Q: What is the target, and where is its site?

A: It is a hydrolase from Paenibacillus, or possibly one domain of it. The site is mostly helical, with some loop residues.

Q: Here is the target: MDKRNYYVSVQSKTIMQDQGDAAYELEIEATPEEIIKLKELFEDVEYAEELTFSRAHFPGIPYHHDKENDAYDIYLKNVYQTLYSLGTDETKKHIQTMNVLD

And here is the starting binder, a nanobody: EVQLVESGGGLVQPGGSLRLSCAASGFPFRWAAMSWVRQAPGKGLEWVATINPFIDKADYVDSVKGRFTISRDNAKKSLYLQMNSLRAEDTAVYYCAKTNYPGSVSGIDYRGQGTLVTVSS

Modelled complex:
């Protein structure tokens, strides 16, 4: 009943109702409650990014001892899993080609 | 150690129903996208259904929409598949899978040993 189209940029963590902006990656259909949940998942990613940025490490650091990078990967996957579930057929196909859920 | 143990398979007549269960352990179940996949005799894996861990939404392959229902119980770390109006083409080994890629068989992290469902007169 309350499903509406939204246009999402993962890079900027924005969710817009209007298609007119060219700065989006993915189209979804969602209820307001599902959008709130998606925003919460974006907040988790942003928090993990801040921790990772503050600890600036070379890529070769063993991943078993870098919990901030593990959290970022988990939270980012949570966002894409949810975008897949809410996505149009084209969005689902796009996410599949990105291999971000590996 | 990750374990996925399927149960509930068996022989059923066309039009019948079965409920599959999967007991999970060894990973954070509440945050995992979980899927059912199946393999018919002599064929490759086919994705059946996926349930998102963060919203109340499931996705199904078209051939089972309206007949199958995926669900989860985070407290019991269990995944379920209710299968109604079964058809001969549903005959397969059904696997519970932890996958990072809803809607396909790519990127399966783990799957169980499977439970056989046979739909036959």
């Amino acid at each position: 009943m309350d499903k509406r189209n939204y246009y999402v940029s993962v890079q900027s963590k924005t969710i817009m109702q209007d298609q007119g902006d060219a700065a989006y990656e993915l189209e979804i259909e969602a209820t307001p409650e599902e959008i709130i949940k998606l925003k919460e998942l974006f907040e988790d990613v942003e928090y993990a990014e801040e921790l990772t940025f503050s600890r600036a490490h070379f890529p070769g650091i063993p991943y078993h001892h870098d919990k901030e990078n593990d959290a970022y990967d988990i939270y980012l996957k949570n966002v894409y899993q949810t975008l897949y579930s809410l996505g149009t057929d084209e969005t689902k196909k796009h996410i599949q080609t990105m291999n971000v859920l590996d | 150690e990750v374990q996925l143990v399927e149960s509930g398979g068996g022989l059923v007549q066309p039009g019948g129903s079965l409920r599959l269960s999967c007991a999970a352990s060894g990973f954070p179940f509440r945050w995992a996208a979980m899927s059912w996949v199946r393999q018919a005799p002599g064929k490759g894996l086919e994705w059946v259904a996926t349930i998102n861990p963060f919203i109340d939404k499931a996705d199904y392959v078209d051939s089972v929409k309206g007949r199958f229902t995926i669900s989860r119980d985070n407290a019991k770390k269990s995944l379920y598949l209710q299968m109604n109006s079964l058809r001969a083409e549903d005959t397969a080994v059904y696997y519970c899978a932890k996958t990072n890629y809803p809607g396909s068989v790519s990127g399966i992290d783990y799957r169980g040993q499977g439970t056989l469902v046979t739909v036959s007169s």

How are its variants judged?

A: All structures and outcomes are computed rather than measured, with each substitution's effect inferred from a predicted interface. Each round is compared with the running best, initially the starting design. Numbering is sequential along each chain, not an antibody scheme.

Q: What comes of asparagine in place of Ala33 in CDR1, with histidine in place of Phe54 in CDR2?

A: The pair is predicted to be neutral and is not kept. The starting design has no reliable placement on the target. Here Asn33 hydrogen-bonds to target Gln81, while His54 lies against target Leu41 and bonds to Asn78, yet these contacts bring no advantage.

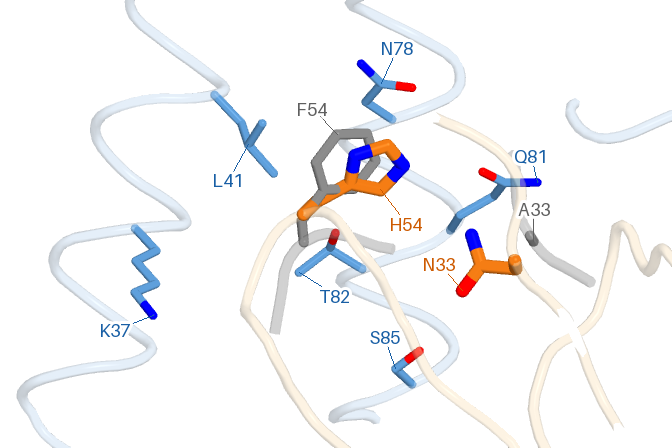
Asn33 and His54 near target Leu41, Asn78 and Gln81, with old side chains gray, new ones orange and target residues blue. Each close-up shows one of several predicted models, with close polar atoms joined by dashes; the text counts only contacts that most of the models share.

Q: And isoleucine in place of Phe54, with asparagine in place of Ser104 in CDR3?

A: Again the prediction is neutral, so the starting design stays. Neither version docks convincingly, leaving no contacts to compare.

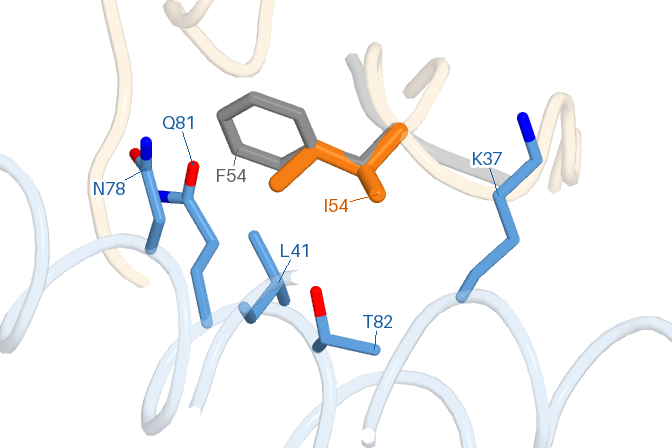
Isoleucine in place of Phe54, with target Leu41 and Asn78.

Q: What about phenylalanine in place of Ile55 and arginine in place of Tyr101?

A: That variant underperforms in silico. Its placement is also uncertain, so contacts cannot explain the loss.

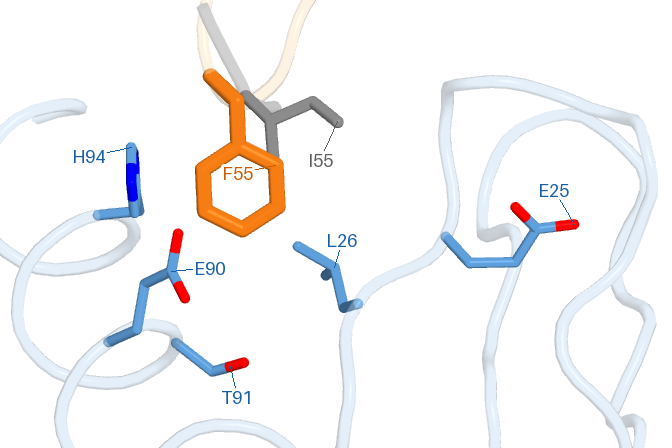
Phenylalanine in place of Ile55 near target Glu25 and His94, with the old binder overlaid on the new pose.

Q: How about serine in place of Trp31 in CDR1, with leucine in place of Pro102 in CDR3?

A: This is predicted to be beneficial and becomes the running best. The binder now has a defined pose, with Leu102 against target Gln81 and Ser31 just grazing target Asn78. This round alone cannot say which substitution helps.

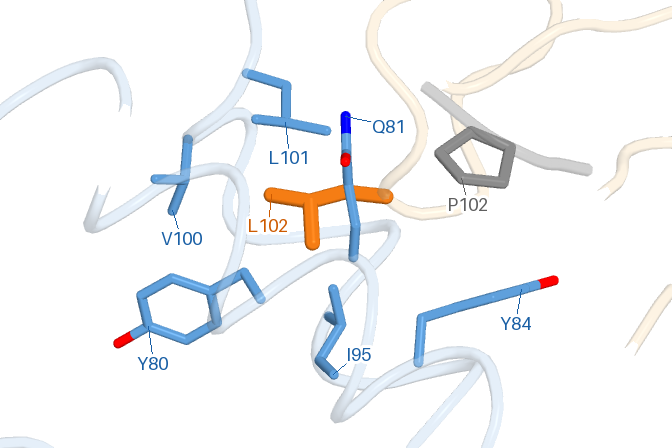
Leucine in place of Pro102 near target Gln81 and Tyr84, with the old binder overlaid on the new pose.

Q: What if proline returns in place of Leu102?

A: It is predicted to stabilize the complex and is carried forward. Proline keeps the contact with target Gln81 and adds Tyr84, and its ring may stiffen CDR3. Binder Asp59 gains a hydrogen bond to target Ser85, though binder Asn52 loses its packing there. Only Ser31 now differs from the start, so replacing that tryptophan helps by itself, perhaps by removing obstructive bulk.

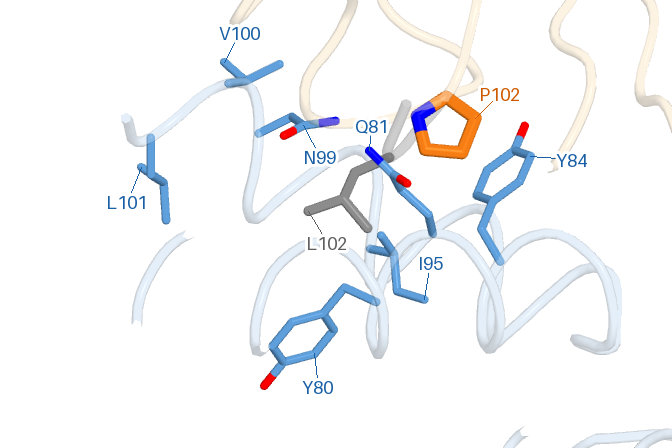
Proline in place of Leu102, with target Gln81 and Tyr84.

Q: What does serine in place of Asp59 do?

A: It is predicted to be deleterious. This CDR2 aspartate rests against target Tyr84 and Ser85, hydrogen-bonds to Ser85 and forms a salt bridge with Lys92. Serine hardly reaches any of them, probably because it is shorter and uncharged.

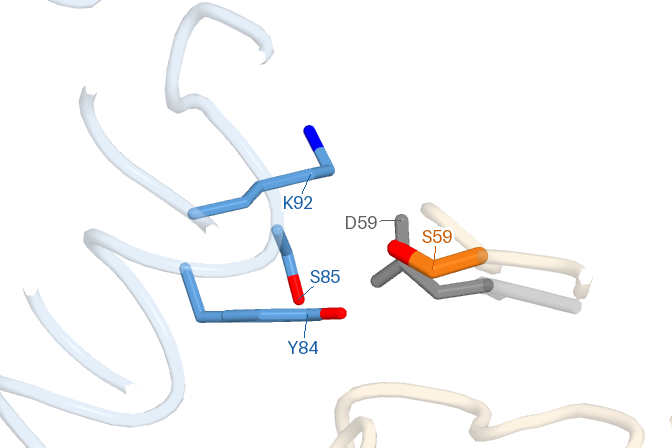
Serine in place of Asp59, with target Tyr84, Ser85 and Lys92.

Q: And glutamate in place of Asp59, with serine in place of Pro53?

A: Together they are predicted to destabilize the complex severely, and no dependable pose remains. Pro53 only brushes target Gln81 but may shape CDR2, while glutamate keeps the charge but may be too long. Either could be responsible.

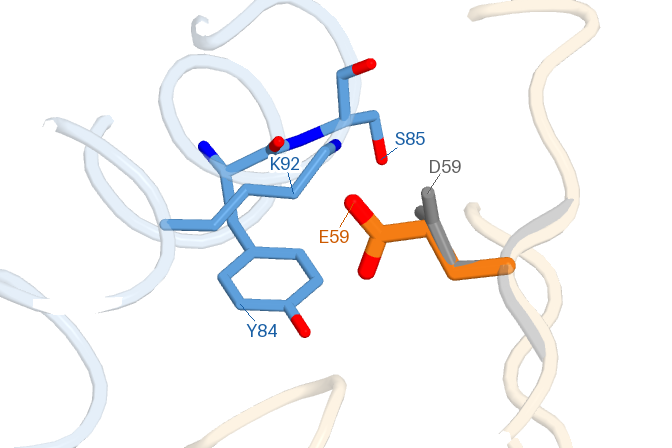
Glutamate in place of Asp59, overlaid on the earlier pose near target Tyr84, Ser85 and Lys92.

Q: How does isoleucine in place of Phe54 fare alone?

A: It underperforms by a wide margin in silico. Both side chains meet target Leu41 and Asn78, so the contacts do not explain the gap. A flat aromatic ring may fit this surface better than a branched chain, a difference that could be hidden in the earlier, poorly docked background.

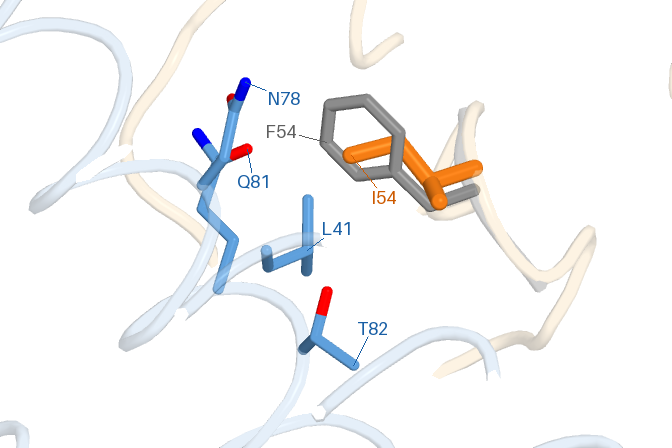
Isoleucine in place of Phe54, with target Leu41, Asn78, Gln81 and Thr82.

Q: What about glutamine in place of both Asn52 and Pro102?

A: The prediction is strongly deleterious, and docking becomes unreliable. In the running best, Asn52 hydrogen-bonds to target Thr82, Ser85 and the Gln81 backbone, a network that a longer amide might not fit. Proline's packing on target Gln81 and Tyr84 goes too, so the cause is ambiguous.

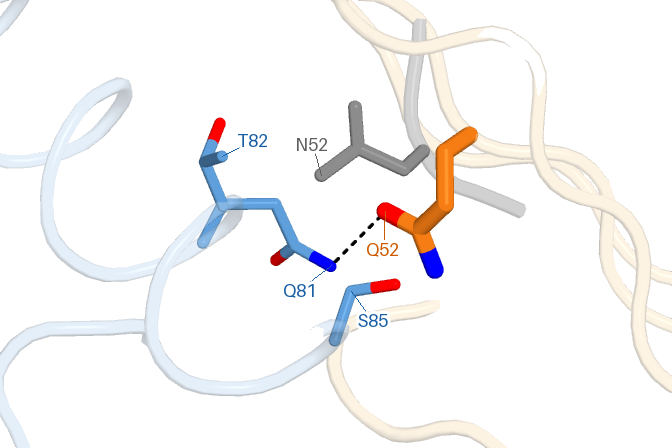
Glutamine in place of Asn52, with target Gln81, Thr82 and Ser85.

Q: And threonine in place of Pro53, with asparagine in place of Ser106?

A: A large destabilization is predicted, with no settled pose. The old residues only skim the target, Pro53 at Gln81 and Ser106 at Asn99, so lost contacts explain little. Altered loop shape is one possibility.

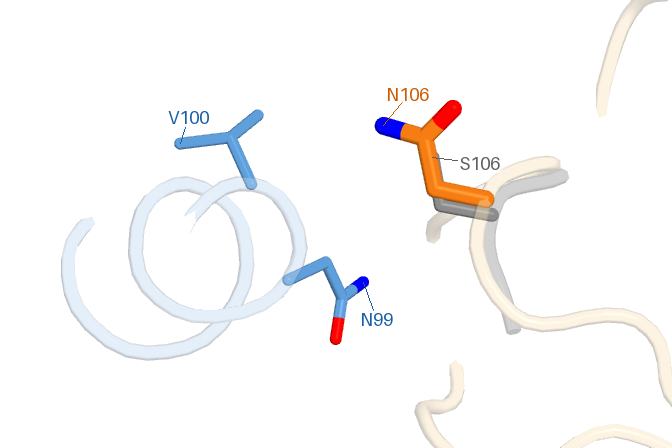
Asparagine in place of Ser106, with target Asn99 and Val100.

Q: What happens with tyrosine in place of Asn52 and threonine in place of Ile55?

A: The variant underperforms in silico. Tyr52 trades asparagine's hydrogen bonds for packing on target Tyr84 and Ser85. Ile55 nestles against target Lys37, Thr82 and Leu86, whereas the smaller, polar threonine meets Glu34. Binder Asp59 also loses its packing on target Tyr84 and its bond to Ser85, and new packing elsewhere apparently fails to compensate.

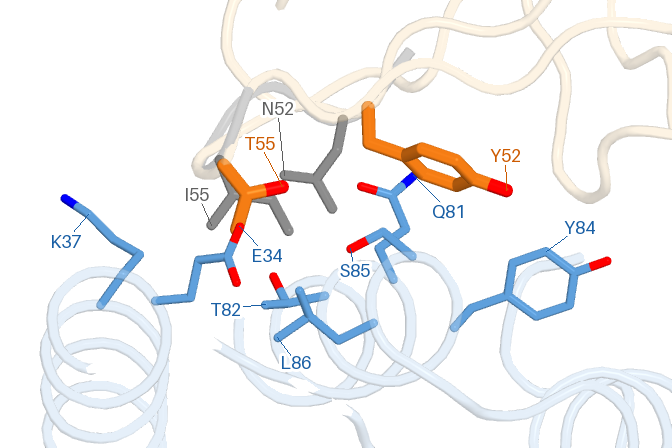
Tyr52 and Thr55 replacing asparagine and isoleucine, with target Glu34, Tyr84, Ser85 and Leu86.

Q: How about asparagine in place of both Asp59 and Ser106?

A: This is predicted to be deleterious. Asn59 still touches target Tyr84 and bonds to Ser85, but lacks the salt bridge to Lys92. Asn106 makes no lasting contact, while binder Tyr101 gains one with target Asp102. Alongside the result for serine at 59, this suggests that the charge matters.

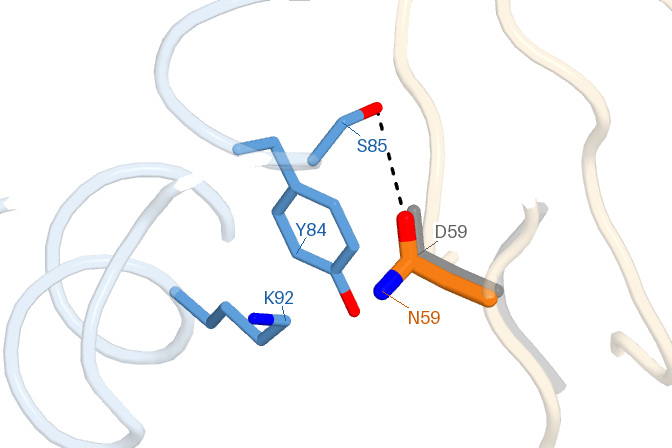
Asparagine in place of Asp59, with target Tyr84, Ser85 and Lys92.

Q: And aspartate in place of both Asn100 and Tyr101?

A: The pair is predicted to destabilize the complex. Asp100 keeps the packing on target Lys77 and the backbone bond to Gln81, and adds a salt bridge to Lys77. But Asp101 only grazes target Val100, whereas tyrosine lies against Tyr80 and Asn99. That loss may outweigh the new bridge.

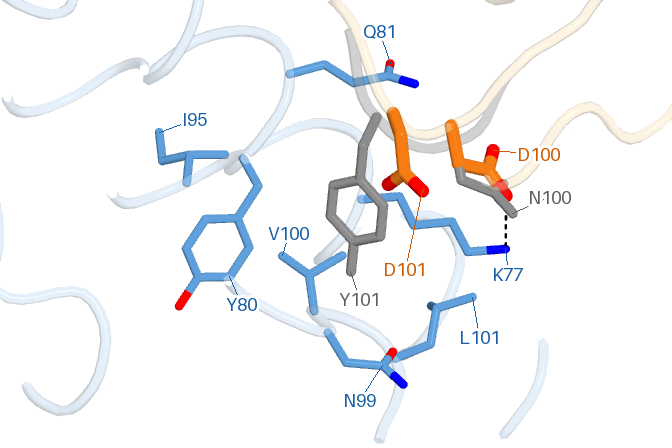
Aspartates in place of Asn100 and Tyr101, with target Lys77, Tyr80 and Asn99.

Q: What of glutamate in place of Gly103, with threonine in place of Ser104?

A: It underperforms badly in silico and has no trustworthy pose. The Gly103 backbone hydrogen-bonds to target Gln96, while Ser104 has no stable partner. Glycine may allow a turn or close approach that a side chain hinders, though its effect is not isolated.

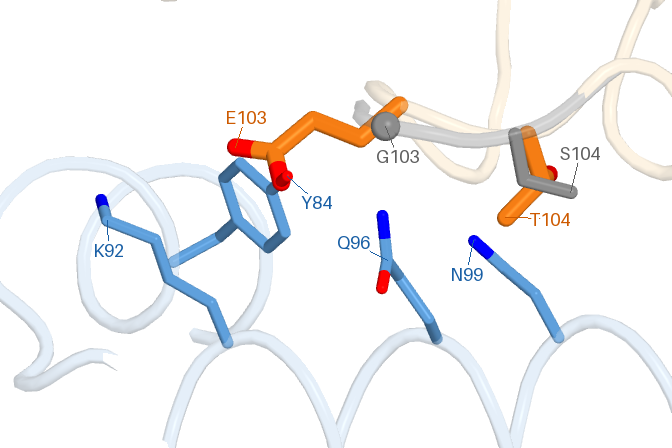
Glu103 and Thr104 replacing glycine and serine, overlaid on the earlier pose near target Tyr84 and Gln96.

Q: And tyrosine in place of Phe54, with serine in place of Gly103?

A: The predicted effect is deleterious. Tyr54 keeps the ring's packing and adds a hydrogen bond to target Asn78, and Ser103 bonds to target Tyr84 and Gln96. Binder Lys57 loses contact with target Leu86, but the contacts give no clear explanation. Burying polar groups may cost more than their bonds repay.

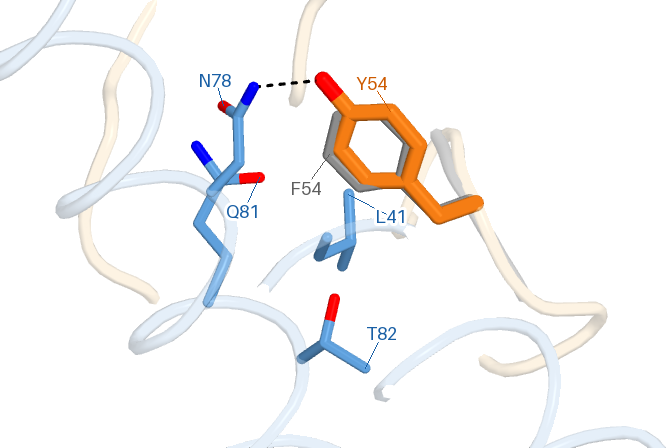
Tyrosine in place of Phe54, with target Leu41 and Asn78.

Q: What about leucine in place of Ala33, with arginine in place of Tyr101?

A: This variant greatly outperforms the running best in silico and replaces it. Leu33, like alanine, sits against target Gln81. Arg101 gives up tyrosine's contacts to lie along target Gln96 and Leu101, hydrogen-bond to Gln96 and the backbones of Gln96 and Met98, and form a salt bridge with Asp102. The binder's Pro102 backbone also bonds to target Gln96.

These gains seem to outweigh the loss of bonds from binder Asp59 and Thr99 and of packing by binder Asn100. Arginine's reach and multiple donors plausibly suit this patch, but Leu33 may contribute. Context may matter too, since arginine underperforms earlier alongside Phe55 and Trp31.

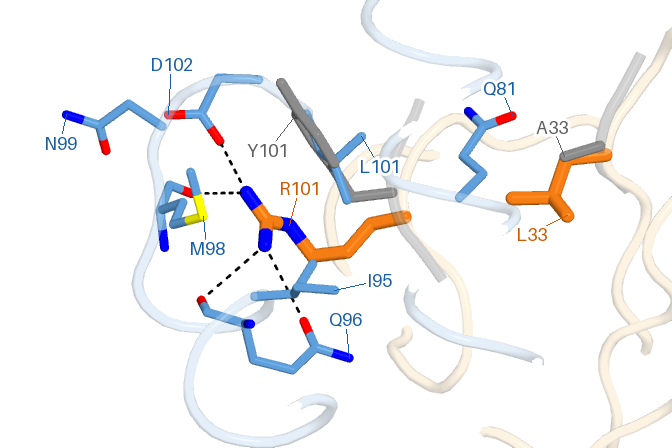
Leu33 and Arg101 replacing alanine and tyrosine, with target Gln81, Gln96, Met98 and Asp102.

Q: What follows from glutamine in place of Lys57 and tyrosine in place of Arg101?

A: They are predicted to be strongly deleterious. Tyr101 retains only the packing on target Leu101, and binder Pro102 loses its backbone bond. In CDR2, Gln57 removes a like charge near target Lys3 but reduces a salt bridge with Glu34 to a hydrogen bond. This fits an important role for arginine without isolating it.

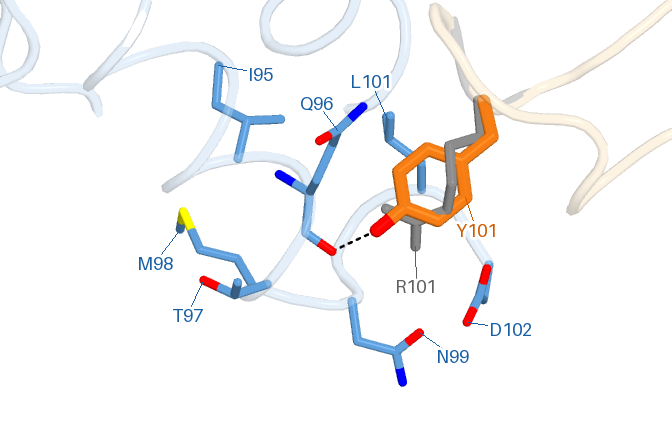
Tyrosine in place of Arg101, with target Gln96, Met98, Leu101 and Asp102.

Q: And lysine in place of Arg101, with arginine in place of Gly103?

A: The complex is predicted to be greatly destabilized, with no credible pose. Lysine keeps the charge but may not reproduce arginine's hydrogen bonds, and Arg103 may crowd target Tyr84 and Gln96, which glycine only brushes.

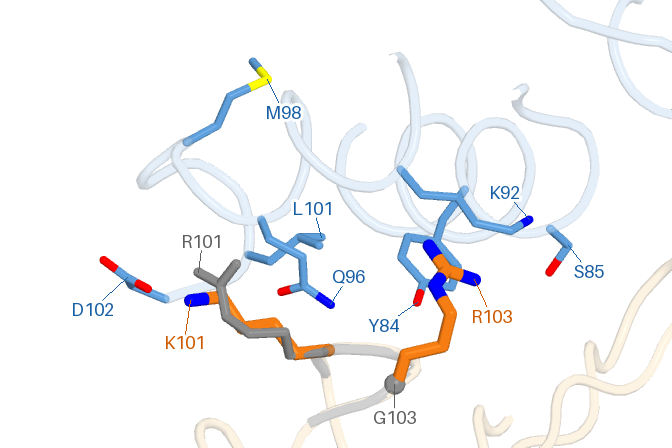
Lys101 and Arg103 replacing arginine and glycine, overlaid on the earlier pose near target Tyr84, Gln96 and Asp102.

Q: Which design ranks highest overall?

A: It carries serine in place of Trp31, leucine in place of Ala33 and arginine in place of Tyr101. It far outperforms the start in silico, with a confidently predicted interface.

Its sequence is: EVQLVESGGGLVQPGGSLRLSCAASGFPFRSALMSWVRQAPGKGLEWVATINPFIDKADYVDSVKGRFTISRDNAKKSLYLQMNSLRAEDTAVYYCAKTNRPGSVSGIDYRGQGTLVTVSS

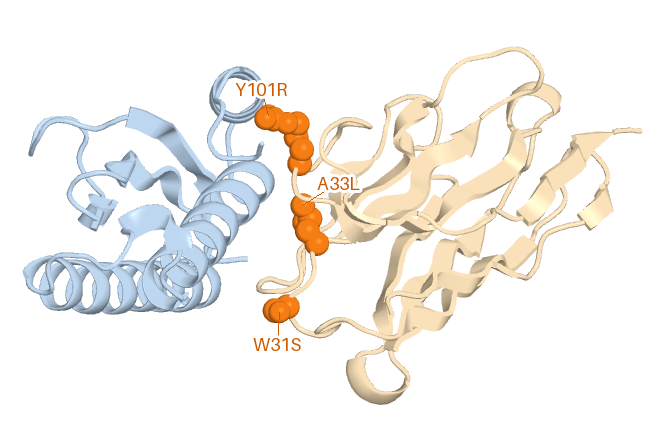
The final complex, with the target pale blue, the binder pale orange and side chains that differ from the start as orange spheres.

Q: So what does this target want from a binder?

A: In CDR2, the predictions favor a short amide at 52 for target Thr82 and Ser85, phenylalanine at 54 against Leu41 and Asn78, and an aliphatic side chain at 55 against Lys37, Thr82 and Leu86. Binder Lys57 and Asp59 supply opposite charges for target Glu34 and Lys92.

In CDR3, they favor arginine at 101 for target Gln96, Met98 and Asp102, and proline at 102 against target Gln81 and Tyr84. Binder Leu33 and the Asn100 backbone also meet Gln81, and a small serine is preferred to tryptophan at 31.

They disfavor isoleucine at 54 and losing the charge at 59. On the evidence of paired substitutions only, they also favor leaving Pro53 and Gly103 alone. Extra hydrogen bonds or salt bridges do not by themselves improve the predicted binding.